Designing a minibinder against thioredoxin-dependent peroxiredoxin

The target is a thioredoxin-dependent peroxiredoxin, or possibly one domain of it: MTLVEGQKAPDFSLVNDKGEQVQLADFRGKYVILYFYPKDMTPGCTTEACDFRDKHDDFSQLNAVVLGVSPDDAQKHTKFIDKHGLPFSLLVDEDHAVAEAYGVWVLKKMYGREYMGIERSTFLIDTEGKLVKVWRKVRVKNHIEEVYAFLAKQEEQ

The starting binder has 65 residues: SEEERARLMEDQHEYVSTMFMDELELEKQRPDEETRRFLEELKPIMRELMKLDPGFREHWKEYFQ

The site is mostly loops and strands. The target offers positive charges at K39, K76, K108, R113, R120 and R139, along with packing surfaces around M41, T42 and P43 and around M110, Y111 and Y115. The binder's first helix makes most of the contacts, helped by its second and third.

All structures and binding effects here are computed predictions, and none is an experimental measurement. Each design is made from, and compared with, the best so far, called the reference. Changes always refer to binder residues.

What does E14→F do? In the first helix, E14 rests on the target's P38 and forms salt bridges with its K108 and R120.

Prediction: The design comes out far behind, with no reliable placement on the target. A phenyl ring cannot pair with those positive charges, which probably explains the loss.

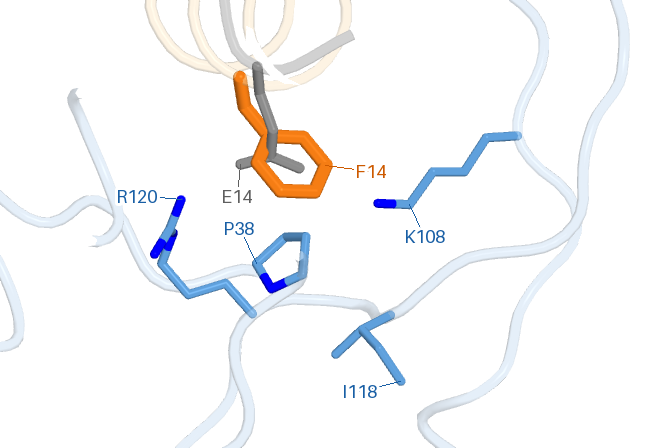
E14→F near target P38, K108 and R120, with the old side chain gray, the new one orange and target residues blue. Each close-up shows one of several predicted models, with close polar atoms joined by dashes; the text follows the consensus of the predictions, so the two can differ.

How about D11→Y/T18→Q, on the same helix? D11 pairs with the target's R139, and T18 lies against its K39.

Prediction: Binding is predicted to weaken greatly, and the docking is uncertain. Losing the salt bridge may matter, as may the longer side chain at 18.

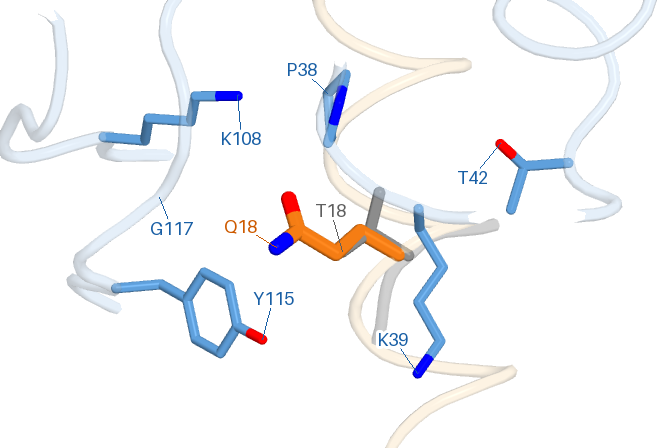
T18→Q beside target P38, K39 and Y115.

What happens with F56→L/H59→Y in the third helix? Both original residues touch target P43, and H59 also meets target T42 and hydrogen bonds to the backbone of M41.

Prediction: This pair falls far behind and leaves no clear binding arrangement. The fit around the proline may be disturbed, though either change could be responsible.

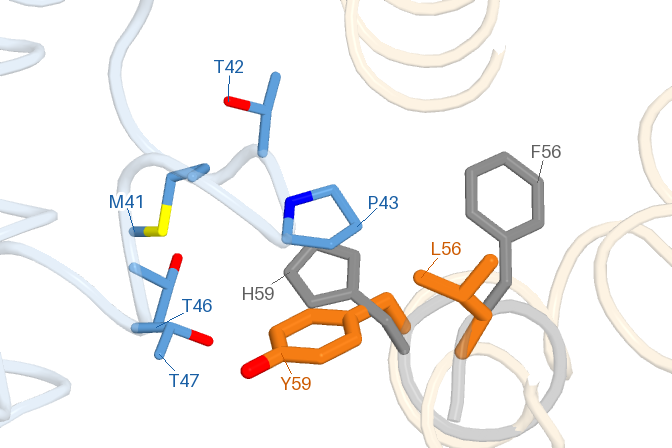
F56→L/H59→Y around target M41, T42 and P43.

What follows from E25→W/H59→S? E25 forms a salt bridge with target K76, while H59 lies along target M41 to P43.

Prediction: The design comes out behind, and its position on the target is unresolved. Removing a charge in one place and a ring in another could each carry a cost.

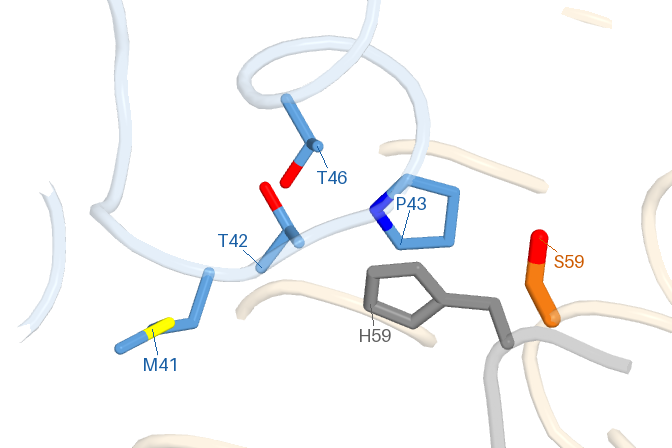
H59→S with target M41, T42, P43 and T46.

How does T18→V/M21→L/W60→K/Y63→D fare? T18 and M21 touch target K39, W60 rests on target P43, and Y63 has no consistent partner on the target.

Prediction: These changes are predicted to weaken binding. V18 and L21 still meet K39, but K60 loses P43 and D63 remains unengaged. Binder D53 now reaches P43, while E14 loses its bridge to target K108, among other losses. The missing tryptophan is one plausible cause.

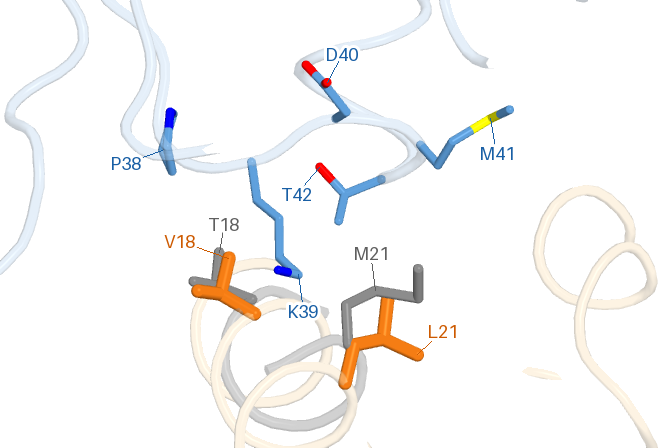
T18→V/M21→L along the target loop from P38 to T42.

What about W60→Y alone, which exchanges the ring lying on target P43 for a smaller one?

Prediction: It comes out far behind, without a dependable model of the complex. Tryptophan's broad face may be needed to cover the proline or to support the binder's own fold.

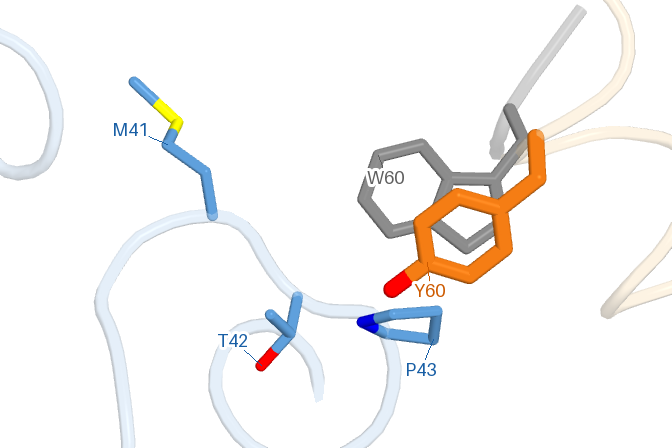
W60→Y next to target M41, T42 and P43.

What is the effect of M19→H/F38→R? M19 contacts target Y115, and F38, in the second helix, leans on target R113.

Prediction: The design comes out ahead and becomes the reference, so both changes carry forward. H19 keeps the Y115 contact, R38 has no lasting target contact, and binder E62 loses a salt bridge to target K83. These contacts do not explain the gain.

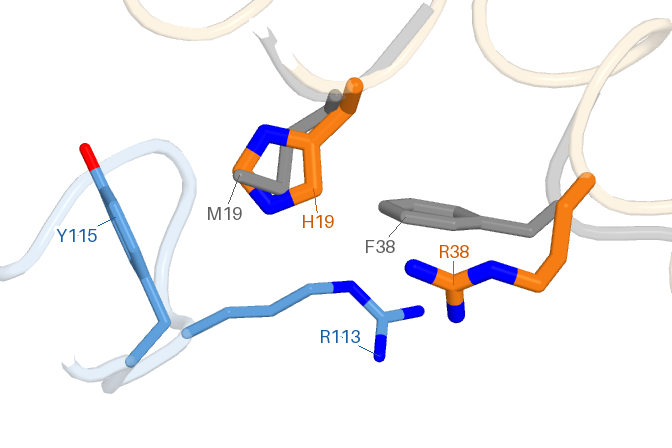
M19→H/F38→R with target R113 and Y115.

What does H59→A do? The histidine touches target T42 and P43 and hydrogen bonds to the M41 backbone.

Prediction: It is predicted to weaken binding. A59 reaches only P43, binder F56 loses that proline, and binder L8 loses target M110. A methyl group seems too small to seat the third helix.

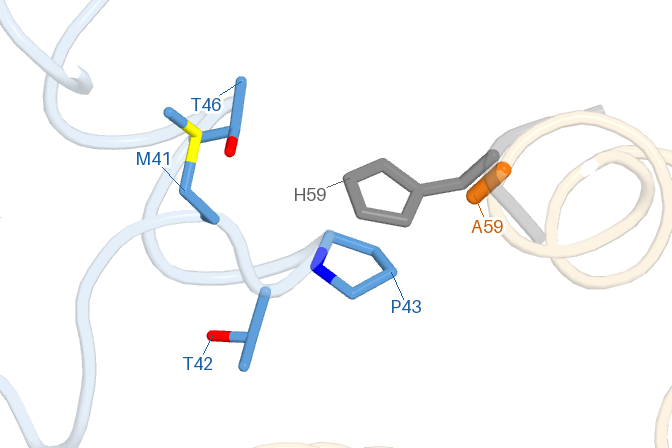
H59→A facing target M41, T42 and P43.

How does V16→D fare? In the starting complex, this first-helix valine sits against target Y111.

Prediction: The design lands far behind, and no convincing docking emerges. Burying a charge against an aromatic ring means stripping away its water, a likely source of the penalty.

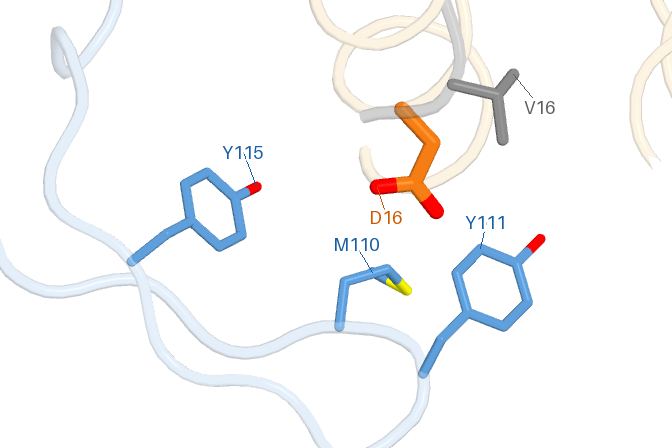
V16→D, overlaid on the reference pose, near target M110, Y111 and Y115.

What comes of D11→L/E14→Q? D11 pairs with target R139, and E14 with target K108 and R120.

Prediction: Much weaker binding is predicted, with the binder's placement in doubt. Both changes remove a negative charge facing positive residues, which suggests that charge pairing helps locate this helix.

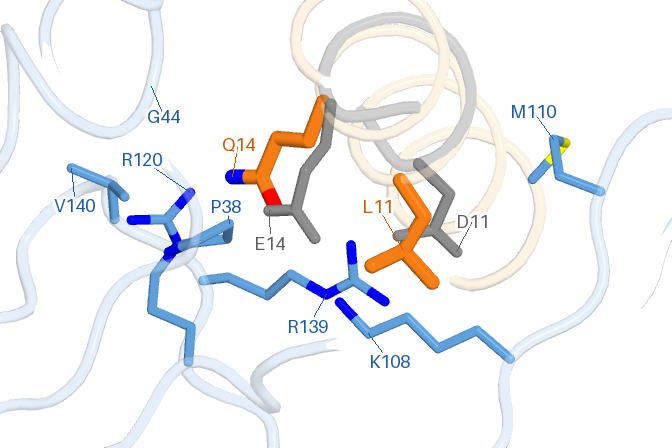
D11→L/E14→Q, overlaid on the reference pose, among target K108, R120 and R139.

And Q12→G/E14→L/E25→Q/R38→F? Q12 touches target M110 and Y111, E14 bridges to target K108 and R120, and E25 to target K39 and K76. R38 has no regular target partner.

Prediction: This set comes out far behind and yields no trustworthy pose. The lost acids are likely contributors, and glycine may also loosen the first helix.

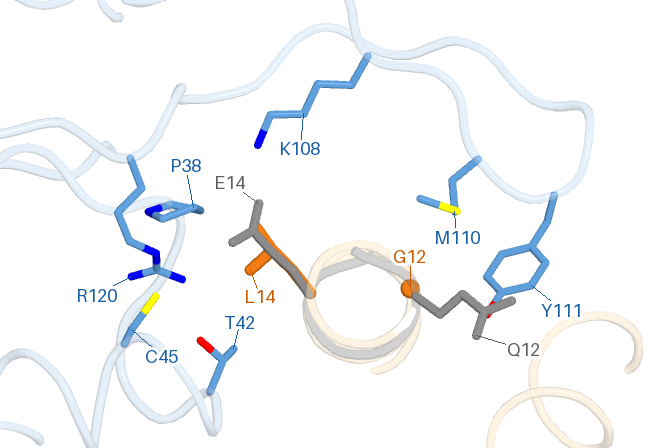
Q12→G/E14→L near target K108, M110, Y111 and R120.

What happens with H59→F, which replaces the histidine that hydrogen bonds to the target's M41 backbone and touches its T42 and P43?

Prediction: The change is predicted to strengthen binding greatly, and it joins the reference. F59 gives up the hydrogen bond but lies against M41, T42 and P43, and binder M21 now reaches M41 too. This largely nonpolar patch appears to reward a hydrophobic ring more than a polar bond.

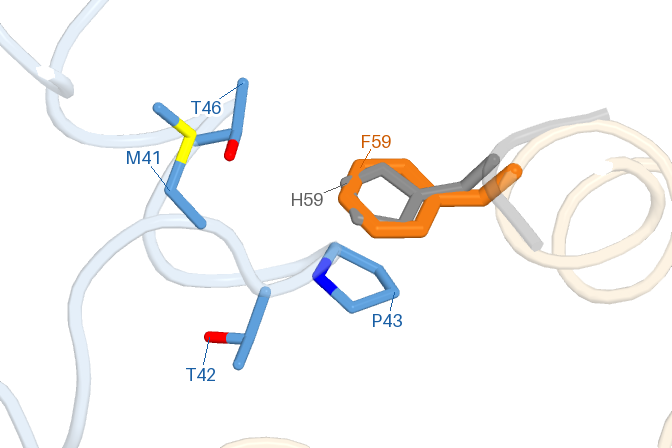
H59→F against target M41, T42, P43 and T46.

How does R7→L/Q12→I/E14→Q/M21→A compare? On the target, R7 touches R139, Q12 touches M110 and Y111, E14 pairs with K108 and R120, and M21 covers K39, M41 and T42.

Prediction: It comes out far behind. Q14 hydrogen bonds to target T42 and R120 in place of the salt bridges. L7 keeps R139, I12 keeps only M110, and A21 just grazes K39. Binder D11 also loses its bridge to R139. Poorer charge pairing and thinner packing probably add up.

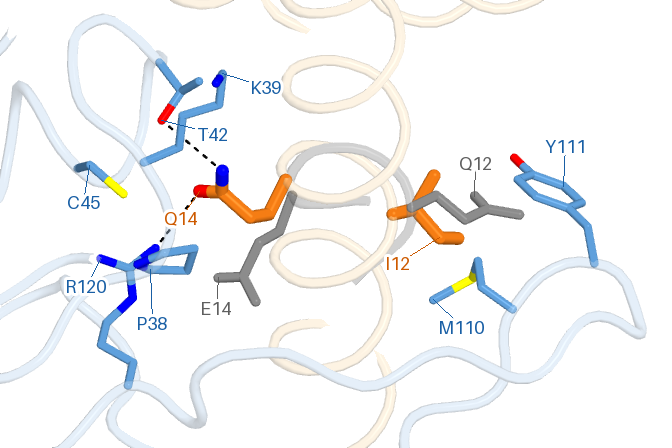
Q12→I/E14→Q with target T42, M110, Y111 and R120.

What about E10→Q/M21→Y? E10 forms a salt bridge with target R139, and M21 lies across target K39, M41 and T42.

Prediction: The pair is predicted to weaken binding sharply. Q10 hydrogen bonds to the target backbone at V138 and V140, and Y21 does so at M41 while keeping the old packing. However, binder positions 10 and 11 lose their bridges to R139, and E25 its bridge to K39. The new hydrogen bonds apparently fail to compensate.

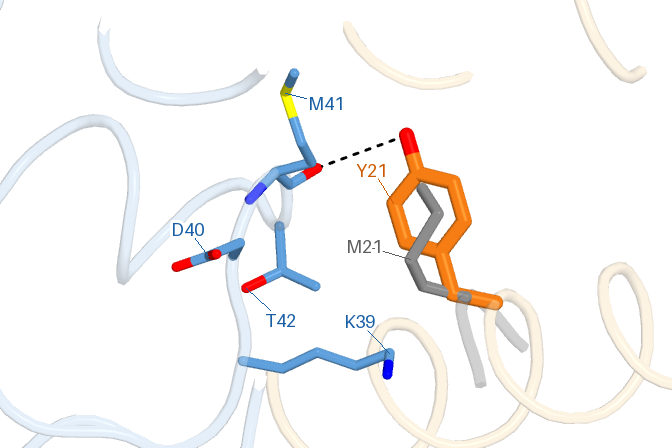
M21→Y beside target K39, M41 and T42.

What does M21→L do alone, in that same spot over target K39, M41 and T42?

Prediction: It comes out about level, so the reference stays. L21 holds K39 and M41 but not T42, suggesting that leucine supplies most of the useful packing.

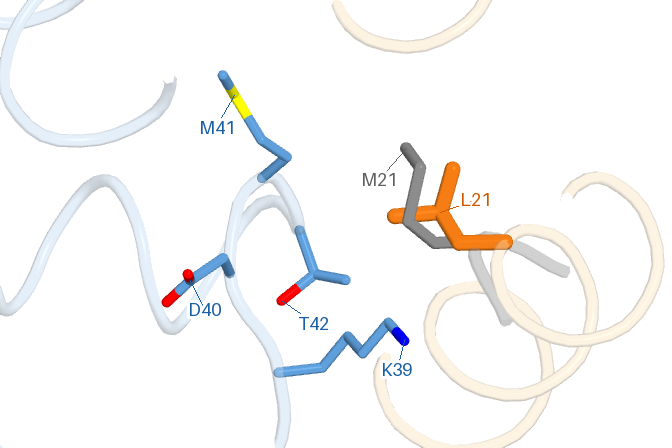
M21→L beside target K39, D40, M41 and T42.

How about H19→Y, where the histidine rests on target Y115?

Prediction: This design falls behind. Y19 leaves Y115 and only brushes target R113, while binder L8 loses target M110. Tyrosine may be too bulky for a space that accepts methionine or histidine.

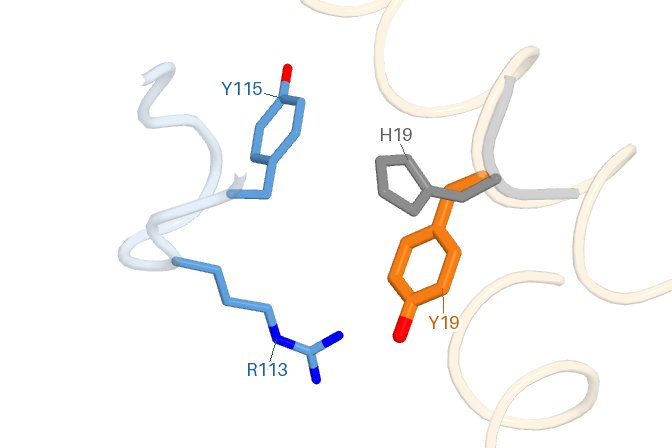
H19→Y near target R113 and Y115.

What follows from Q12→L/E14→K/Y15→R/S17→N? Q12 and Y15 share target M110 and Y111, and Y15 also reaches target Y115. E14 pairs with target K108 and R120, and S17 touches target T42.

Prediction: Binding is predicted to weaken severely, and the complex is poorly defined. Repulsion between the new positive charges and the target's own is a reasonable guess, as is the loss of the Y15 ring.

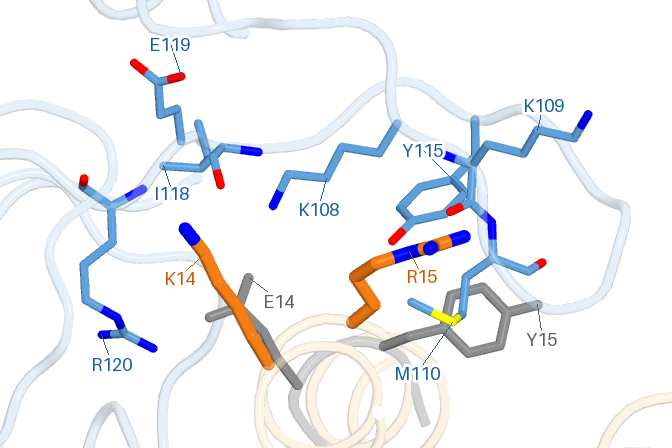
E14→K/Y15→R, overlaid on the reference pose, near target K108, M110, Y115 and R120.

How does Q12→R/I45→L/L49→R/F59→W fare? Q12 touches target M110 and Y111. From the second helix, I45 meets that tyrosine and L49 skims it, while F59 covers target M41 to P43.

Prediction: The design comes out behind. R12, L45 and R49 keep the old contacts. W59 trades packing against M41 for a backbone hydrogen bond, and although binder S17 and Y63 gain contacts nearby, W60 loses P43. The larger ring may displace its neighbor, but its effect is not isolated.

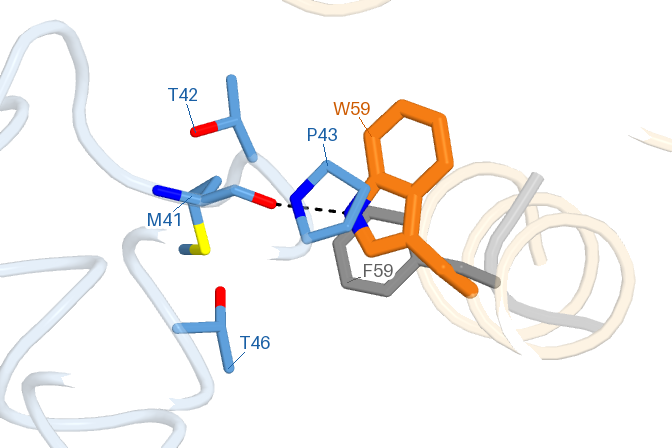
F59→W with target M41, T42, P43 and T46.

What is the effect of T18→V/M21→L/T35→A/P44→G? T18 touches target K39, and M21 spans target K39, M41 and T42. T35 and P44, in the second helix, have no persistent target contacts.

Prediction: The design comes out ahead and becomes the reference. V18 keeps K39, L21 meets K39 and M41, and A35 and G44 stay off the interface. Binder E25 loses its bridge to K39, so the contacts offer no clear reason for the gain. Since M21→L alone is about neutral, the other changes probably contribute, perhaps through the binder's fold.

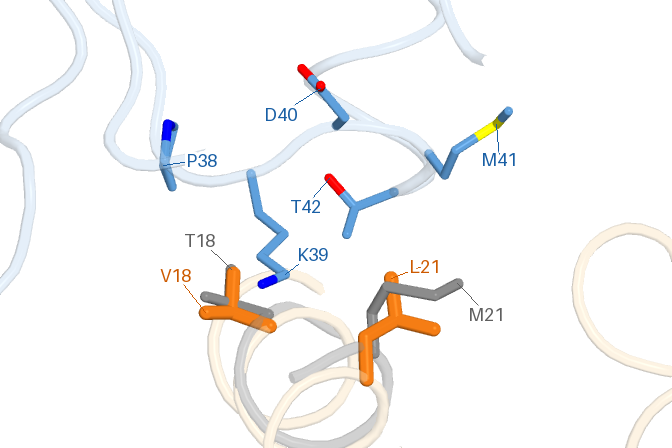
T18→V/M21→L near target K39, M41 and T42.

This last design is the best overall and comes out far ahead of the start in the prediction. It carries T18→V/M19→H/M21→L/T35→A/F38→R/P44→G/H59→F, and its interface is modelled with confidence.

Its sequence is: SEEERARLMEDQHEYVSVHFLDELELEKQRPDEEARRRLEELKGIMRELMKLDPGFREFWKEYFQ

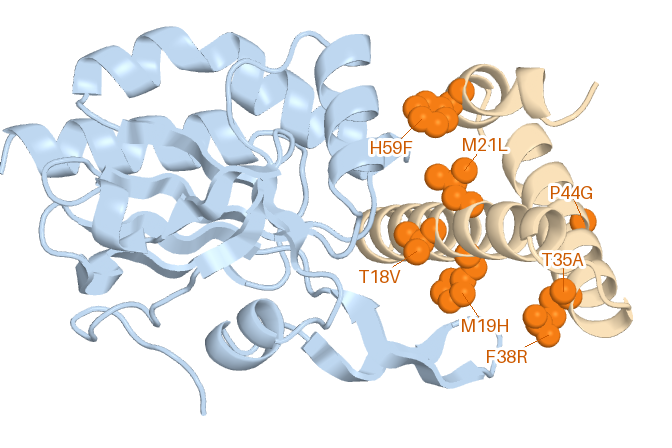
The final complex, with the target pale blue, the binder pale orange and side chains that differ from the start as orange spheres.

Against this target, the predictions favor an acidic first helix. Binder E14 pairs with target K108 and R120, E10 and D11 with target R139, and D22 and E25 with target K39 and K76, respectively. Every design that replaces E10, D11 or E14 comes out far behind, although only E14 is changed alone.

They also favor well-sized packing groups. Binder F56, F59 and W60 gather around target P43, with phenylalanine at 59 the clearest single gain and tryptophan preferred to tyrosine at 60. Binder Q12, Y15, H19 and I45 cover the target's M110, Y111 and Y115 patch, and either methionine or leucine suits position 21. What the predictions discourage is removing the central acids, putting aspartate at 16 or tyrosine at 19, and shrinking the rings at 59 and 60.